# Reading an antibody interface on an FtsK gamma domain

The surface covered by this binder is a patchwork: stretches of helix offering both greasy and charged side chains, a connecting loop, and a short strand carrying two neighboring arginines. It belongs to an FtsK gamma domain-containing protein from Cupriavidus, and the chain used here may be only one domain of it. FtsK proteins are bacterial motors that move DNA during cell division. The binder is an antibody Fv, made of a heavy-chain domain (VH) and a light-chain domain (VL). Residues are numbered sequentially along each chain as shown.

Target sequence: MQADVLFQKALELVHQHRAASAALLHRHLGIDPASAEMLLERMASETTAVRRMPNGLYLYIHGAIGEELAALHGFAQVVLKALAQDRVDAGQLRAAAVHFGLAKTLTSP

Starting design, VH and VL: VH: EVQLVESGGGLIQPGGSLRLSCVVSGFTVSSHAMSWIRQAPGKGLEWVSVIDYSNITLYADSVKGRFTISRDSSQNTLYLQMNSLRAEDTAVYYCARGFRRLEAWGQGTLVTVSS VL: DIQMTQSPSPLSASVGDRVTITCQASQDIFDYLNWYQQKPGKAPKLLIHDASNLEAGVPSRFSGSGSGTDFTFTISSLQPEDIATYYCQQTDSDTLTFGGGTKVEIK

Backbone model:
């Protein structure tokens, strides 16, 4: 199967299932995990529908709620990073929430 | 092997329009995300626009509403339609293959917007 | 927009020197950062994606590191052909902001 045809089929499966995972691609296309990872990386780098997360997983963010899902996930990543540092700065978390559009700015410049 | 060649730059007055072309070879223009990046003389790089693999288009705020990215697979060409040009649009315009990774670049075409 | 601040700019070094360029983001961008090289009169070239991943064919003297807001690009032993301006680029948001660039010169 040509690489472009395989990528298009993989992307169609991701859209159909609203999920971007190596297990999905293995199950439906019979490709090994390394090949599935390469396709997912390409989806993240060349589409707005798939985002690579720092933990090695992929998020499907296509459609009407994609921006809101990306914002929620971005904020969650900031929280998880803060929890790993043994201290939580409320100002940092508030700034992140404003940045991702999850809270309003109380003091605008 | 992979080549991108921009054309269509030139001197234009403020308020004018230009269409830039980027003819690609070594791949099909529709098989990858494609981007435009610009560089004002003596200045840094500025991302302008992308058409992603699925034909979703995005624009920098500075050009939104004035510029339109498109591609034509039959001519293997990426386009940038630039309307309502301003002096601050003066730059070398590069086409590039990719969205979040700009993997291959053309050599650029100069657009000068001056009275 | 996410602001990207590069330093130093410019930078002068001798052949064989270790060169270090930093890039600071105005917010946490995790590891979503690329490095590009632009030689005088040429188009940019992608060297490193996602903070630390070298592109194929890029010499091993080039490396990148960092996450969050602070990123480092290193040339372990500067060569004459490395005279260029180096740009970082964040890819966390859909507005793909570049740093201002660091011009590396041979003294």
């Amino acid at each position: 199967m040509q690489a472009d045809v395989l990528f298009q089929k993989a992307l169609e499966l991701v859209h159909q299932h609203r999920a971007a995972s190596a297990a999905l691609l293995h199950r439906h296309l019979g490709i090994d995990p390394a090949s599935a990872e390469m396709l997912l990386e390409r989806m993240a780098s060349e589409t707005t529908a798939v985002r690579r997360m720092p933990n090695g997983l992929y998020l499907y963010i296509h459609g009407a709620i994609g921006e809101e899902l990306a914002a929620l996930h971005g904020f969650a990543q900031v929280v998880l990073k803060a929890l790993a540092q043994d201290r939580v700065d409320a100002g940092q978390l508030r700034a992140a929430a404003v940045h991702f559009g999850l809270a309003k700015t109380l003091t605008s410049p | 092997e992979v080549q991108l060649v921009e054309s269509g730059g030139g001197l234009i007055q403020p308020g004018g329009s230009l269409r830039l072309s980027c003819v690609v070879s070594g791949f099909t223009v529709s098989s990858h995300a494609m981007s435009w990046i610009r560089q004002a003389p003596g200045k840094g790089l500025e991302w302008v626009s992308v058409i992603d693999y699925s034909n979703i288009t995005l624009y920098a705020d500075s050009v939104k509403g004035r510029f339109t990215i498109s591609r034509d697979s039959s001519q293997n060409t990426l386009y940038l339609q630039m309307n309502s040009l301003r002096a601050e649009d003066t730059a070398v315009y590069y086409c590039a293959r990719g969205f979040r990774r700009l993997e291959a670049w053309g050599q650029g075409t100069l657009v000068t917007v001056s009275s | 927009d996410i602001q990207m601040t590069q330093s130093p700019s410019p930078l002068s070094a001798s052949v064989g020197d270790r060169v270090t360029i930093t890039c600071q983001a105005s917010q946490d961008i995790f590891d979503y950062l690329n490095w590009y090289q632009q030689k005088p009169g040429k188009a940019p070239k992608l060297l490193i994606h996602d903070a630390s991943n070298l592109e194929a064919g890029v010499p091993s003297r080039f490396s990148g590191s960092g996450s969050g807001t602070d990123f480092t690009f290193t040339i372990s032993s500067l060569q004459p052909e490395d005279i260029a301006t180096y740009y970082c680029q964040q890819t966390d948001s859909d507005t793909l902001t570049f740093g201002g660039g660091t011009k590396v010169e041979i003294k």

In the starting model, VH sat over the target's helices and loop. Tyr53 rested on Phe7, Leu11 and Glu46; His32 and Ala33 met Glu46; Asp52 and Phe99 reached Thr47 and Thr48; Arg100 and Arg101 engaged Ala44, Ser45 and Glu41. VL faced the arginine strand, with Asp31 and Asp50 paired to Arg52, Asp92 paired to Arg51, and Tyr32 lying across both arginines. Nearby, VL Phe30 met Pro54 and Gln77, and Gln27 met His99.

Every structure and every verdict on binding below was computed, and none was tested at the bench. Each step altered the best design so far, and its edits were carried forward only if the altered design was predicted to bind better.

## The outer edges: CDR-L1 and CDR-H1

The first step changed CDR-L1 of VL. The predicted affinity of the Asp28→Asn variant, set against the best design so far, came out even, and Asp28 stayed. The aspartate had only loose contact with the target's Lys81, and the asparagine had equally loose contact with Val78 and His99. Removing a charge probably mattered little because neither side chain had a firm partner.

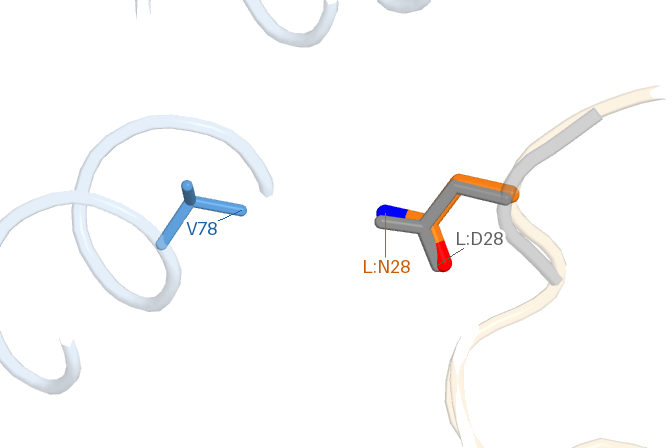
VL Asp28→Asn near the target's Val78, with the old side chain in gray, the new one in orange and the target in blue. Each close-up shows one of several predicted models, with close polar atoms joined by dashes; the description keeps to bonds found in a majority of the models.

The next step moved to CDR-H1 of VH. The Ser31→Leu variant was predicted to bind the target about as well, so Ser31 was kept. The backbone at this position hydrogen-bonded to Arg42 before and after the edit. Leucine added contact with Asp4, while the neighboring VH His32 lost its packing against Glu46. A greasy side chain has little to offer an acid, which may be why the extra contact brought no predicted gain.

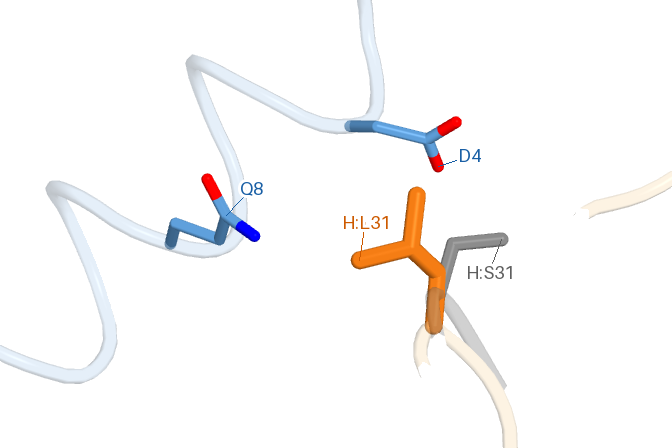
VH Ser31→Leu, shown with the target's Asp4 and Gln8.

Back in CDR-L1, it was the VL Asp31→Trp variant whose binding was assessed, and that binding was computed to be weaker than that of the best design so far. Asp31 was retained. It had formed a salt bridge with Arg52, whereas the tryptophan lay against Met53 and Pro54 instead. The likeliest reading is that new aromatic packing did not repay the loss of a negative charge paired with an arginine.

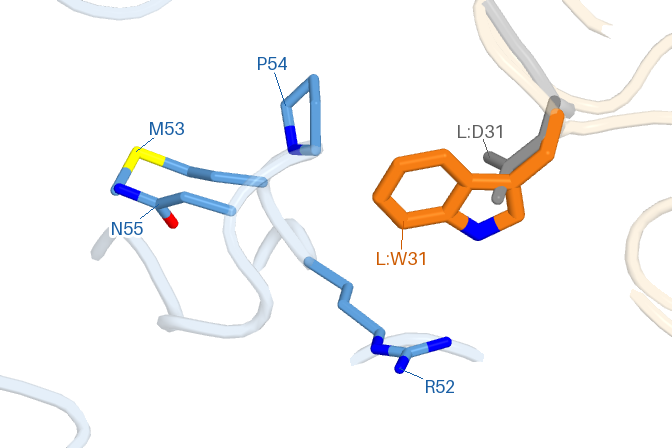
VL Asp31→Trp, shown with the target's Arg52, Met53, Pro54 and Asn55.

A second tryptophan was tried at the far end of the same loop. The predicted affinity of the VL Gln27→Trp variant, set against the best design so far, came out even, and Gln27 remained. The glutamine had packed against His99 and hydrogen-bonded to it. Tryptophan kept both contacts and spread onto Ala95 and Ala96, as its larger surface would allow. Over in VH, Tyr53 lost its packing on Glu46, but the contacts do not settle why the added coverage failed to help.

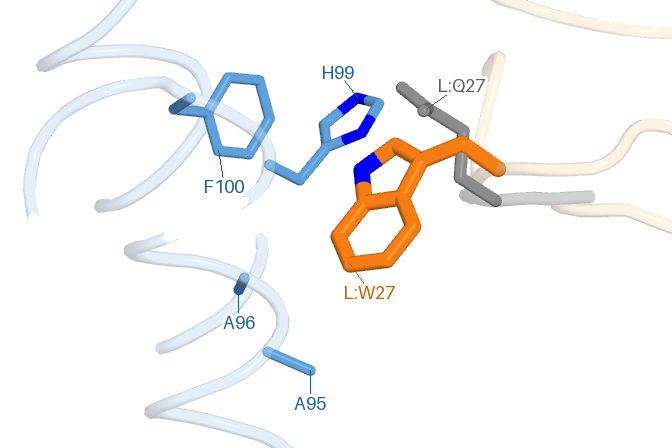
VL Gln27→Trp, shown with the target's Ala95, Ala96, His99 and Phe100.

## Both chains around the helices and the arginine strand

The next step joined two VH edits, Tyr53→Asn and Arg100→Asp, to one in VL, Phe30→Leu. The Tyr53→Asn/Arg100→Asp/Phe30→Leu variant was predicted to bind the target far worse, and none of the three was carried forward. In the best design so far, Tyr53 covered Phe7, Leu11 and Glu46 and shared a backbone-to-backbone hydrogen bond with Glu46. The Arg100 side chain hydrogen-bonded to the backbone of Ala44, and the residue also packed and paired through its backbone with Ser45. Phe30 lay on Pro54 and Gln77. The variant's placement was too uncertain for its new contacts to be read. Losing a large aromatic side chain and reversing a charge are both plausible causes, but the step cannot divide the blame.

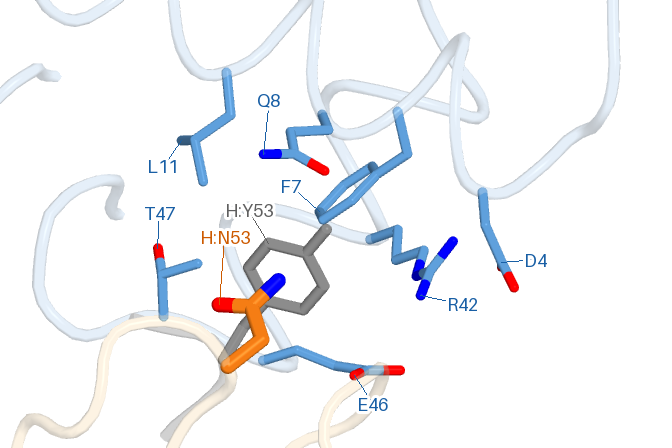
VH Tyr53→Asn laid onto the earlier design's pose, with the target's Asp4, Phe7, Gln8, Leu11, Arg42, Glu46 and Thr47.

A smaller edit followed in CDR-L3. It was the VL Asp92→Glu variant whose binding was assessed, and that binding was predicted to be on par with that of the best design so far, which kept Asp92. The aspartate had made a salt bridge with Arg51, and its backbone also hydrogen-bonded to that residue. With glutamate the backbone bond survived but the salt bridge was gone. In this model, then, that salt bridge was probably not decisive.

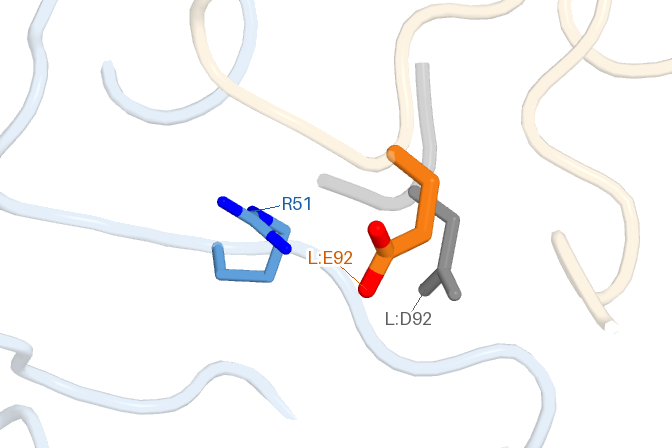
VL Asp92→Glu beside the target's Arg51.

The following step combined Ser54→Pro in VH with Tyr32→Arg and Asp50→Gln in VL. The predicted affinity of the Ser54→Pro/Tyr32→Arg/Asp50→Gln variant, set against the best design so far, came out far behind, and all three original residues stayed. Ser54 had made only slight contact with Leu11 and His15. Tyr32 had packed on Arg51 and Arg52, its side chain hydrogen-bonding to the backbone of Arg52, and Asp50 had formed a salt bridge with Arg52. No trustworthy placement came out for the variant. Putting a positive charge beside two arginines while removing a negative one is a likely source of trouble, though the proline may have contributed.

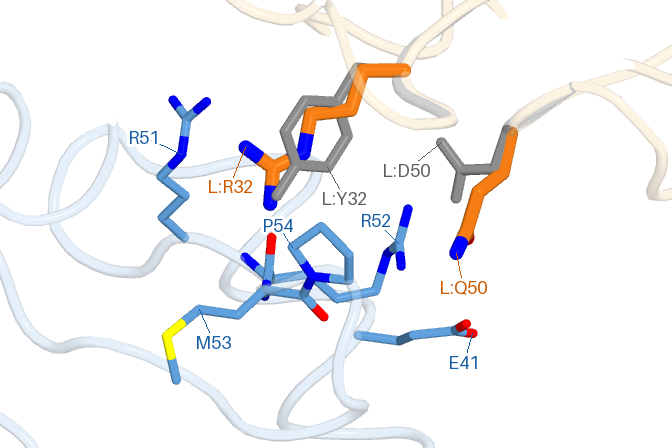
VL Tyr32→Arg and Asp50→Gln laid onto the earlier design's pose, with the target's Glu41, Arg51, Arg52, Met53 and Pro54.

Next, His32→Lys in VH was joined by Asp31→Glu and Tyr32→Ile in VL. The His32→Lys/Asp31→Glu/Tyr32→Ile variant was predicted to bind the target worse, and it was set aside. The VH lysine exchanged histidine's hydrogen bond with Glu46 for a salt bridge and still packed there, but it also came close to the like-charged Arg42. In VL, neither Glu31 nor Ile32 held lasting contact with the target, so the pairing and packing at Arg52 from these positions vanished. VL Asp94 took over the salt bridge with Arg51 from Asp92, and VH Leu58 gained packing on Thr48. The losses around Arg52 probably outweighed these gains, though the edits were not separated.

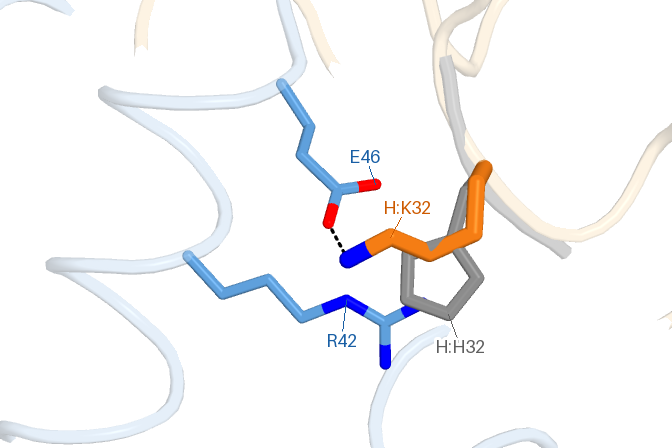
VH His32→Lys, shown with the target's Arg42 and Glu46.

## The heavy-chain loops over the helix end and its loop

Attention then turned to CDR-H2. It was the VH Asp52→Leu variant whose binding was assessed, and that binding was predicted to be weaker than that of the best design so far, so Asp52 stayed. The aspartate had packed on Thr47 and hydrogen-bonded to both the backbone and the side chain of Thr48. Leucine had only faint contact with Glu46 and Thr48. VH Ser31 gained packing on Asp4 and VH Tyr53 on Gln8, but Tyr53 lost both its packing and its backbone bond with Glu46. The simplest inference is that leucine's side chain cannot hydrogen-bond to the threonine.

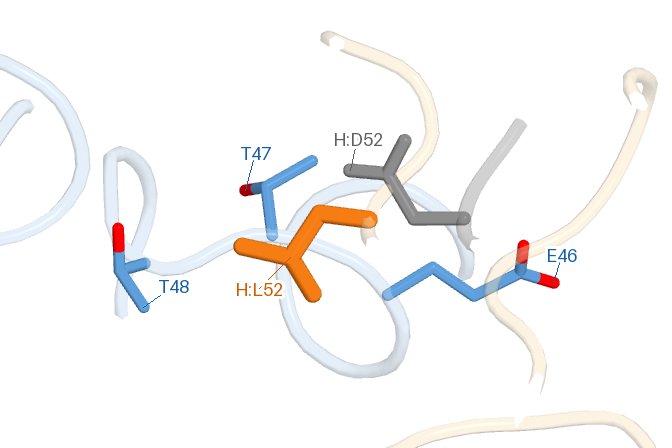
VH Asp52→Leu, shown with the target's Glu46, Thr47 and Thr48.

The next step made three edits, all in VH. The predicted affinity of the Ser31→Gln/Tyr53→Trp/Phe99→Ile variant, set against the best design so far, came out far behind, and nothing was carried forward. Beforehand, the backbone of Ser31 bonded to Arg42, Tyr53 covered Phe7, Leu11 and Glu46, and Phe99 packed on Glu46, Thr47 and Thr48. The model could not place the variant reliably, so its contacts explain nothing directly. Replacing the aromatic Phe99 with a smaller aliphatic residue may have hurt, but any of the three edits could be responsible.

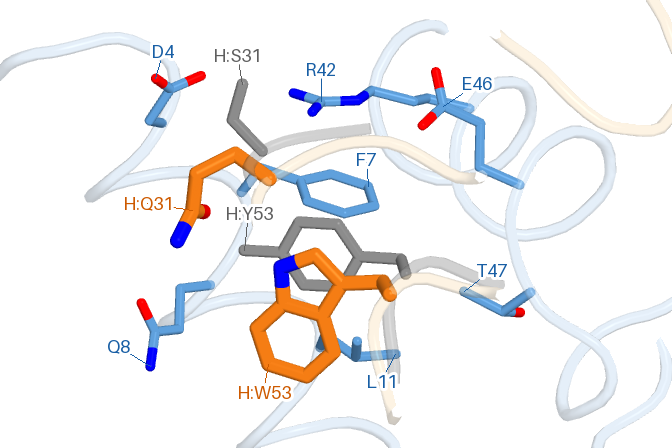
VH Tyr53→Trp and Ser31→Gln laid onto the earlier design's pose, with the target's Asp4, Phe7, Gln8, Leu11, Arg42, Glu46 and Thr47.

One edit in CDR-L1 came next. The VL Phe30→Val variant was predicted to bind the target about as well, and Phe30 remained. Phenylalanine had touched Pro54 and Gln77; valine kept the contact with Pro54 and gave up the one with Gln77. A smaller nonpolar side chain apparently sufficed against the proline.

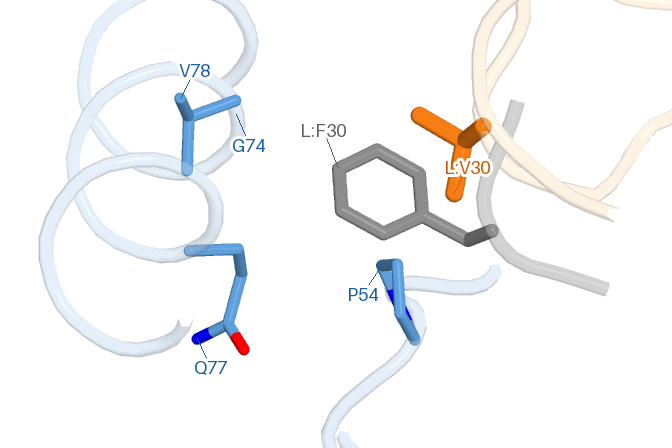
VL Phe30→Val, shown with the target's Pro54, Gly74, Gln77 and Val78.

In CDR-H3, it was the VH Phe99→Leu variant whose binding was assessed, and that binding was computed to be weaker than that of the best design so far. Phe99 was kept. It had packed across Glu46, Thr47 and Thr48, while leucine held only Thr47, and VH His32 lost its packing on Glu46 as well. Leucine is smaller and lacks the flat aromatic ring, which probably explains the reduced coverage.

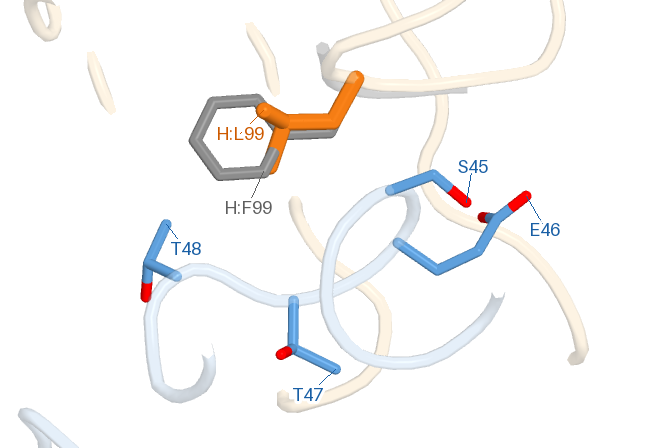
VH Phe99→Leu, shown with the target's Ser45, Glu46, Thr47 and Thr48.

The next step paired Tyr53→Arg and Arg101→His in VH with Asp31→Arg in VL. The predicted affinity of the Tyr53→Arg/Arg101→His/Asp31→Arg variant, set against the best design so far, came out far behind, and the edits were dropped. Arg53 itself looked well placed: it kept tyrosine's contacts with Phe7, Leu11 and Glu46 and gained a salt bridge with Asp4, although it approached the like-charged Arg42. VH His101 lost the salt bridge that Arg101 had made with Glu41 and only brushed Ser45. VL Arg31 found no lasting partner, and VL Asp50 lost its salt bridge with Arg52. Small gains elsewhere, from VH Ser54 to His15 and VH Leu58 to Thr48, did not offset this. Placing a positive charge near Arg52 is a likely contributor, not a proven one.

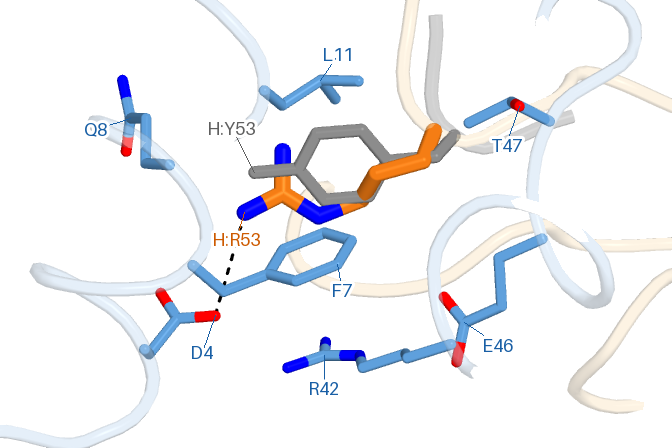
VH Tyr53→Arg, shown with the target's Asp4, Phe7, Gln8, Leu11, Arg42, Glu46 and Thr47.

## CDR-H2 and its neighbors

Position 52 of VH was then revisited. The Asp52→Glu variant was predicted to bind the target better, and it became the best design so far. Glutamate kept the aspartate's packing on Thr47 and its hydrogen bonds to the backbone and side chain of Thr48, and it added packing on Thr48. The edit preserved the acid while lengthening the side chain, which probably let it cover more of the threonine.

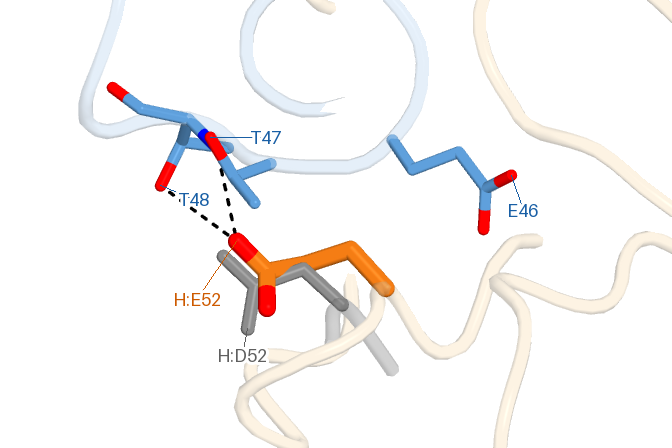
VH Asp52→Glu, shown with the target's Glu46, Thr47 and Thr48.

With Glu52 in place, the next step joined Tyr53→Leu and Ser54→Phe in VH to Asp31→Phe in VL. It was the Tyr53→Leu/Ser54→Phe/Asp31→Phe variant whose binding was assessed, and that binding was predicted to be on par with that of the best design so far, which was left unchanged. Leu53 kept Phe7 and Leu11 and added Gln8, but lost Glu46, including the backbone bond. Phe54 packed on Gln8, Leu11, Glu12 and His15, where serine had made only slight contact with Leu11. VL Phe31 gave up the salt bridge with Arg52 for packing on Met53 and Pro54. Elsewhere, VH His32 swapped its packing on Glu46 for a hydrogen bond to Arg42, and VL Asp94 packed on Thr48. The new nonpolar packing may have balanced the lost polar contacts.

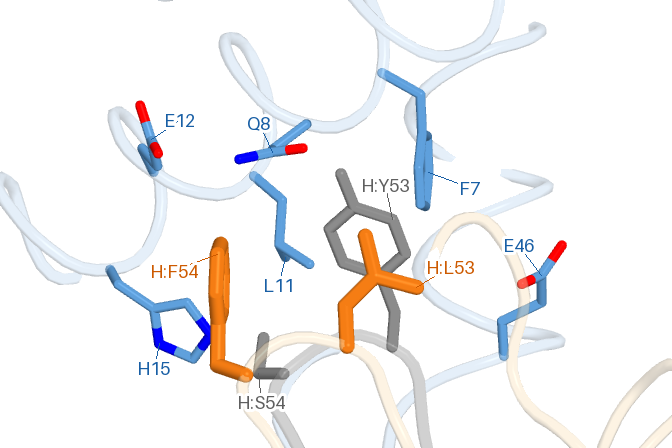
VH Tyr53→Leu and Ser54→Phe, with the old binder laid onto the new pose and the target's Phe7, Gln8, Leu11, Glu12, His15 and Glu46.

CDR-L1 was edited once more. The predicted affinity of the VL Asp28→Tyr variant, set against the best design so far, came out even, and Asp28 stayed. The aspartate had no lasting contact with the target. Tyrosine packed on Val78 and Ala96, and its backbone hydrogen-bonded to His99. The contacts alone do not show why this visible gain went unrewarded.

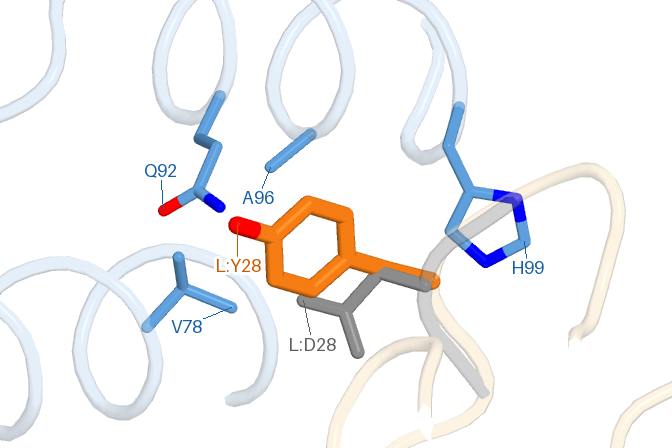
VL Asp28→Tyr, with the old binder laid onto the new pose and the target's Val78, Gln92, Ala96 and His99.

The next step made three edits in VH, one in each CDR. The Ser31→Asn/Ser54→Glu/Arg100→Lys variant was predicted to bind the target better, and all three edits were carried forward. Asn31 kept the backbone bond to Arg42 while packing on Asp4 and hydrogen-bonding to it. Glu54 packed on Leu11 and His15 and hydrogen-bonded to His15, where serine had done little. Lys100 kept the packing and backbone pairing with Ser45 but lost the side-chain bond to the backbone of Ala44. There were other costs: VH Glu52 lost its bond to the Thr48 side chain, though not the one to its backbone, and VH Arg101 lost its salt bridge with Glu41. New polar partners for Asn31 and Glu54 probably helped, but the step does not show which edit mattered most.

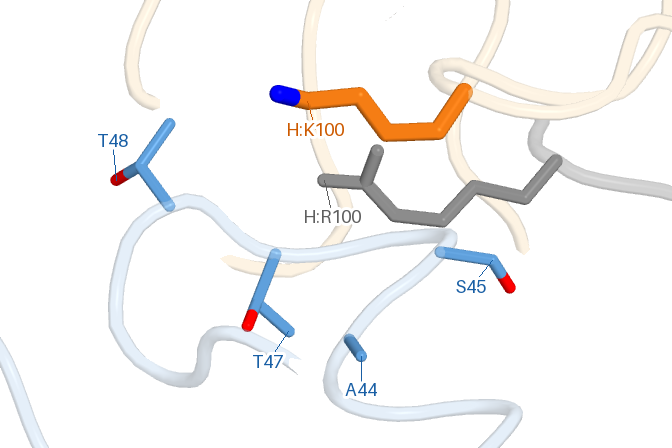
VH Arg100→Lys, shown with the target's Ala44, Ser45, Thr47 and Thr48.

## What this target wants from a binder

That last variant was the overall best. It differed from the starting design by Ser31→Asn, Asp52→Glu, Ser54→Glu and Arg100→Lys, all in VH, and was predicted to bind far better than the start.

Final design, VH and VL: VH: EVQLVESGGGLIQPGGSLRLSCVVSGFTVSNHAMSWIRQAPGKGLEWVSVIEYENITLYADSVKGRFTISRDSSQNTLYLQMNSLRAEDTAVYYCARGFKRLEAWGQGTLVTVSS VL: DIQMTQSPSPLSASVGDRVTITCQASQDIFDYLNWYQQKPGKAPKLLIHDASNLEAGVPSRFSGSGSGTDFTFTISSLQPEDIATYYCQQTDSDTLTFGGGTKVEIK

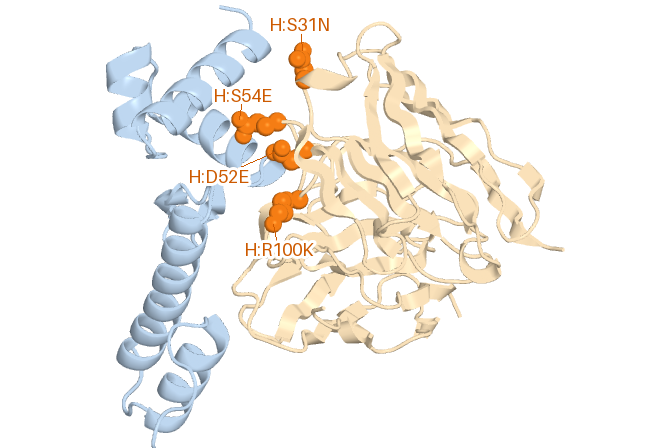
The whole final complex, with the target in pale blue, the binder in pale orange and the side chains that differ from the start as orange spheres.

The clearest lesson concerns VH position 52. The predictions favor an acid that can hydrogen-bond to Thr48, with glutamate ahead of aspartate and leucine behind both. At VH 99 they favor phenylalanine across Glu46, Thr47 and Thr48: leucine alone was worse, and isoleucine appeared only in a failed combination.

Opposite Arg51 and Arg52, they favor keeping VL Asp31, Tyr32 and Asp50, and avoiding added positive charge. The evidence is firmest against tryptophan at VL 31. Phenylalanine there was tolerated alongside other edits, and positions 32 and 50 were changed only in combinations.

VH Asn31, Glu54 and Lys100 are favored as a set, suited to Asp4, His15 and Ser45, but their separate worth is unknown. VH Tyr53 remains a sensible choice over Phe7, Leu11 and Glu46, although its replacements were never tested alone. The rim looks more forgiving: single edits at VL 27, 28, 30 and 92 left predicted binding about even, as did leucine at VH 31. More contact there did not bring better predicted binding, so the predictions favor effort spent on the VH loops and care around the arginine strand.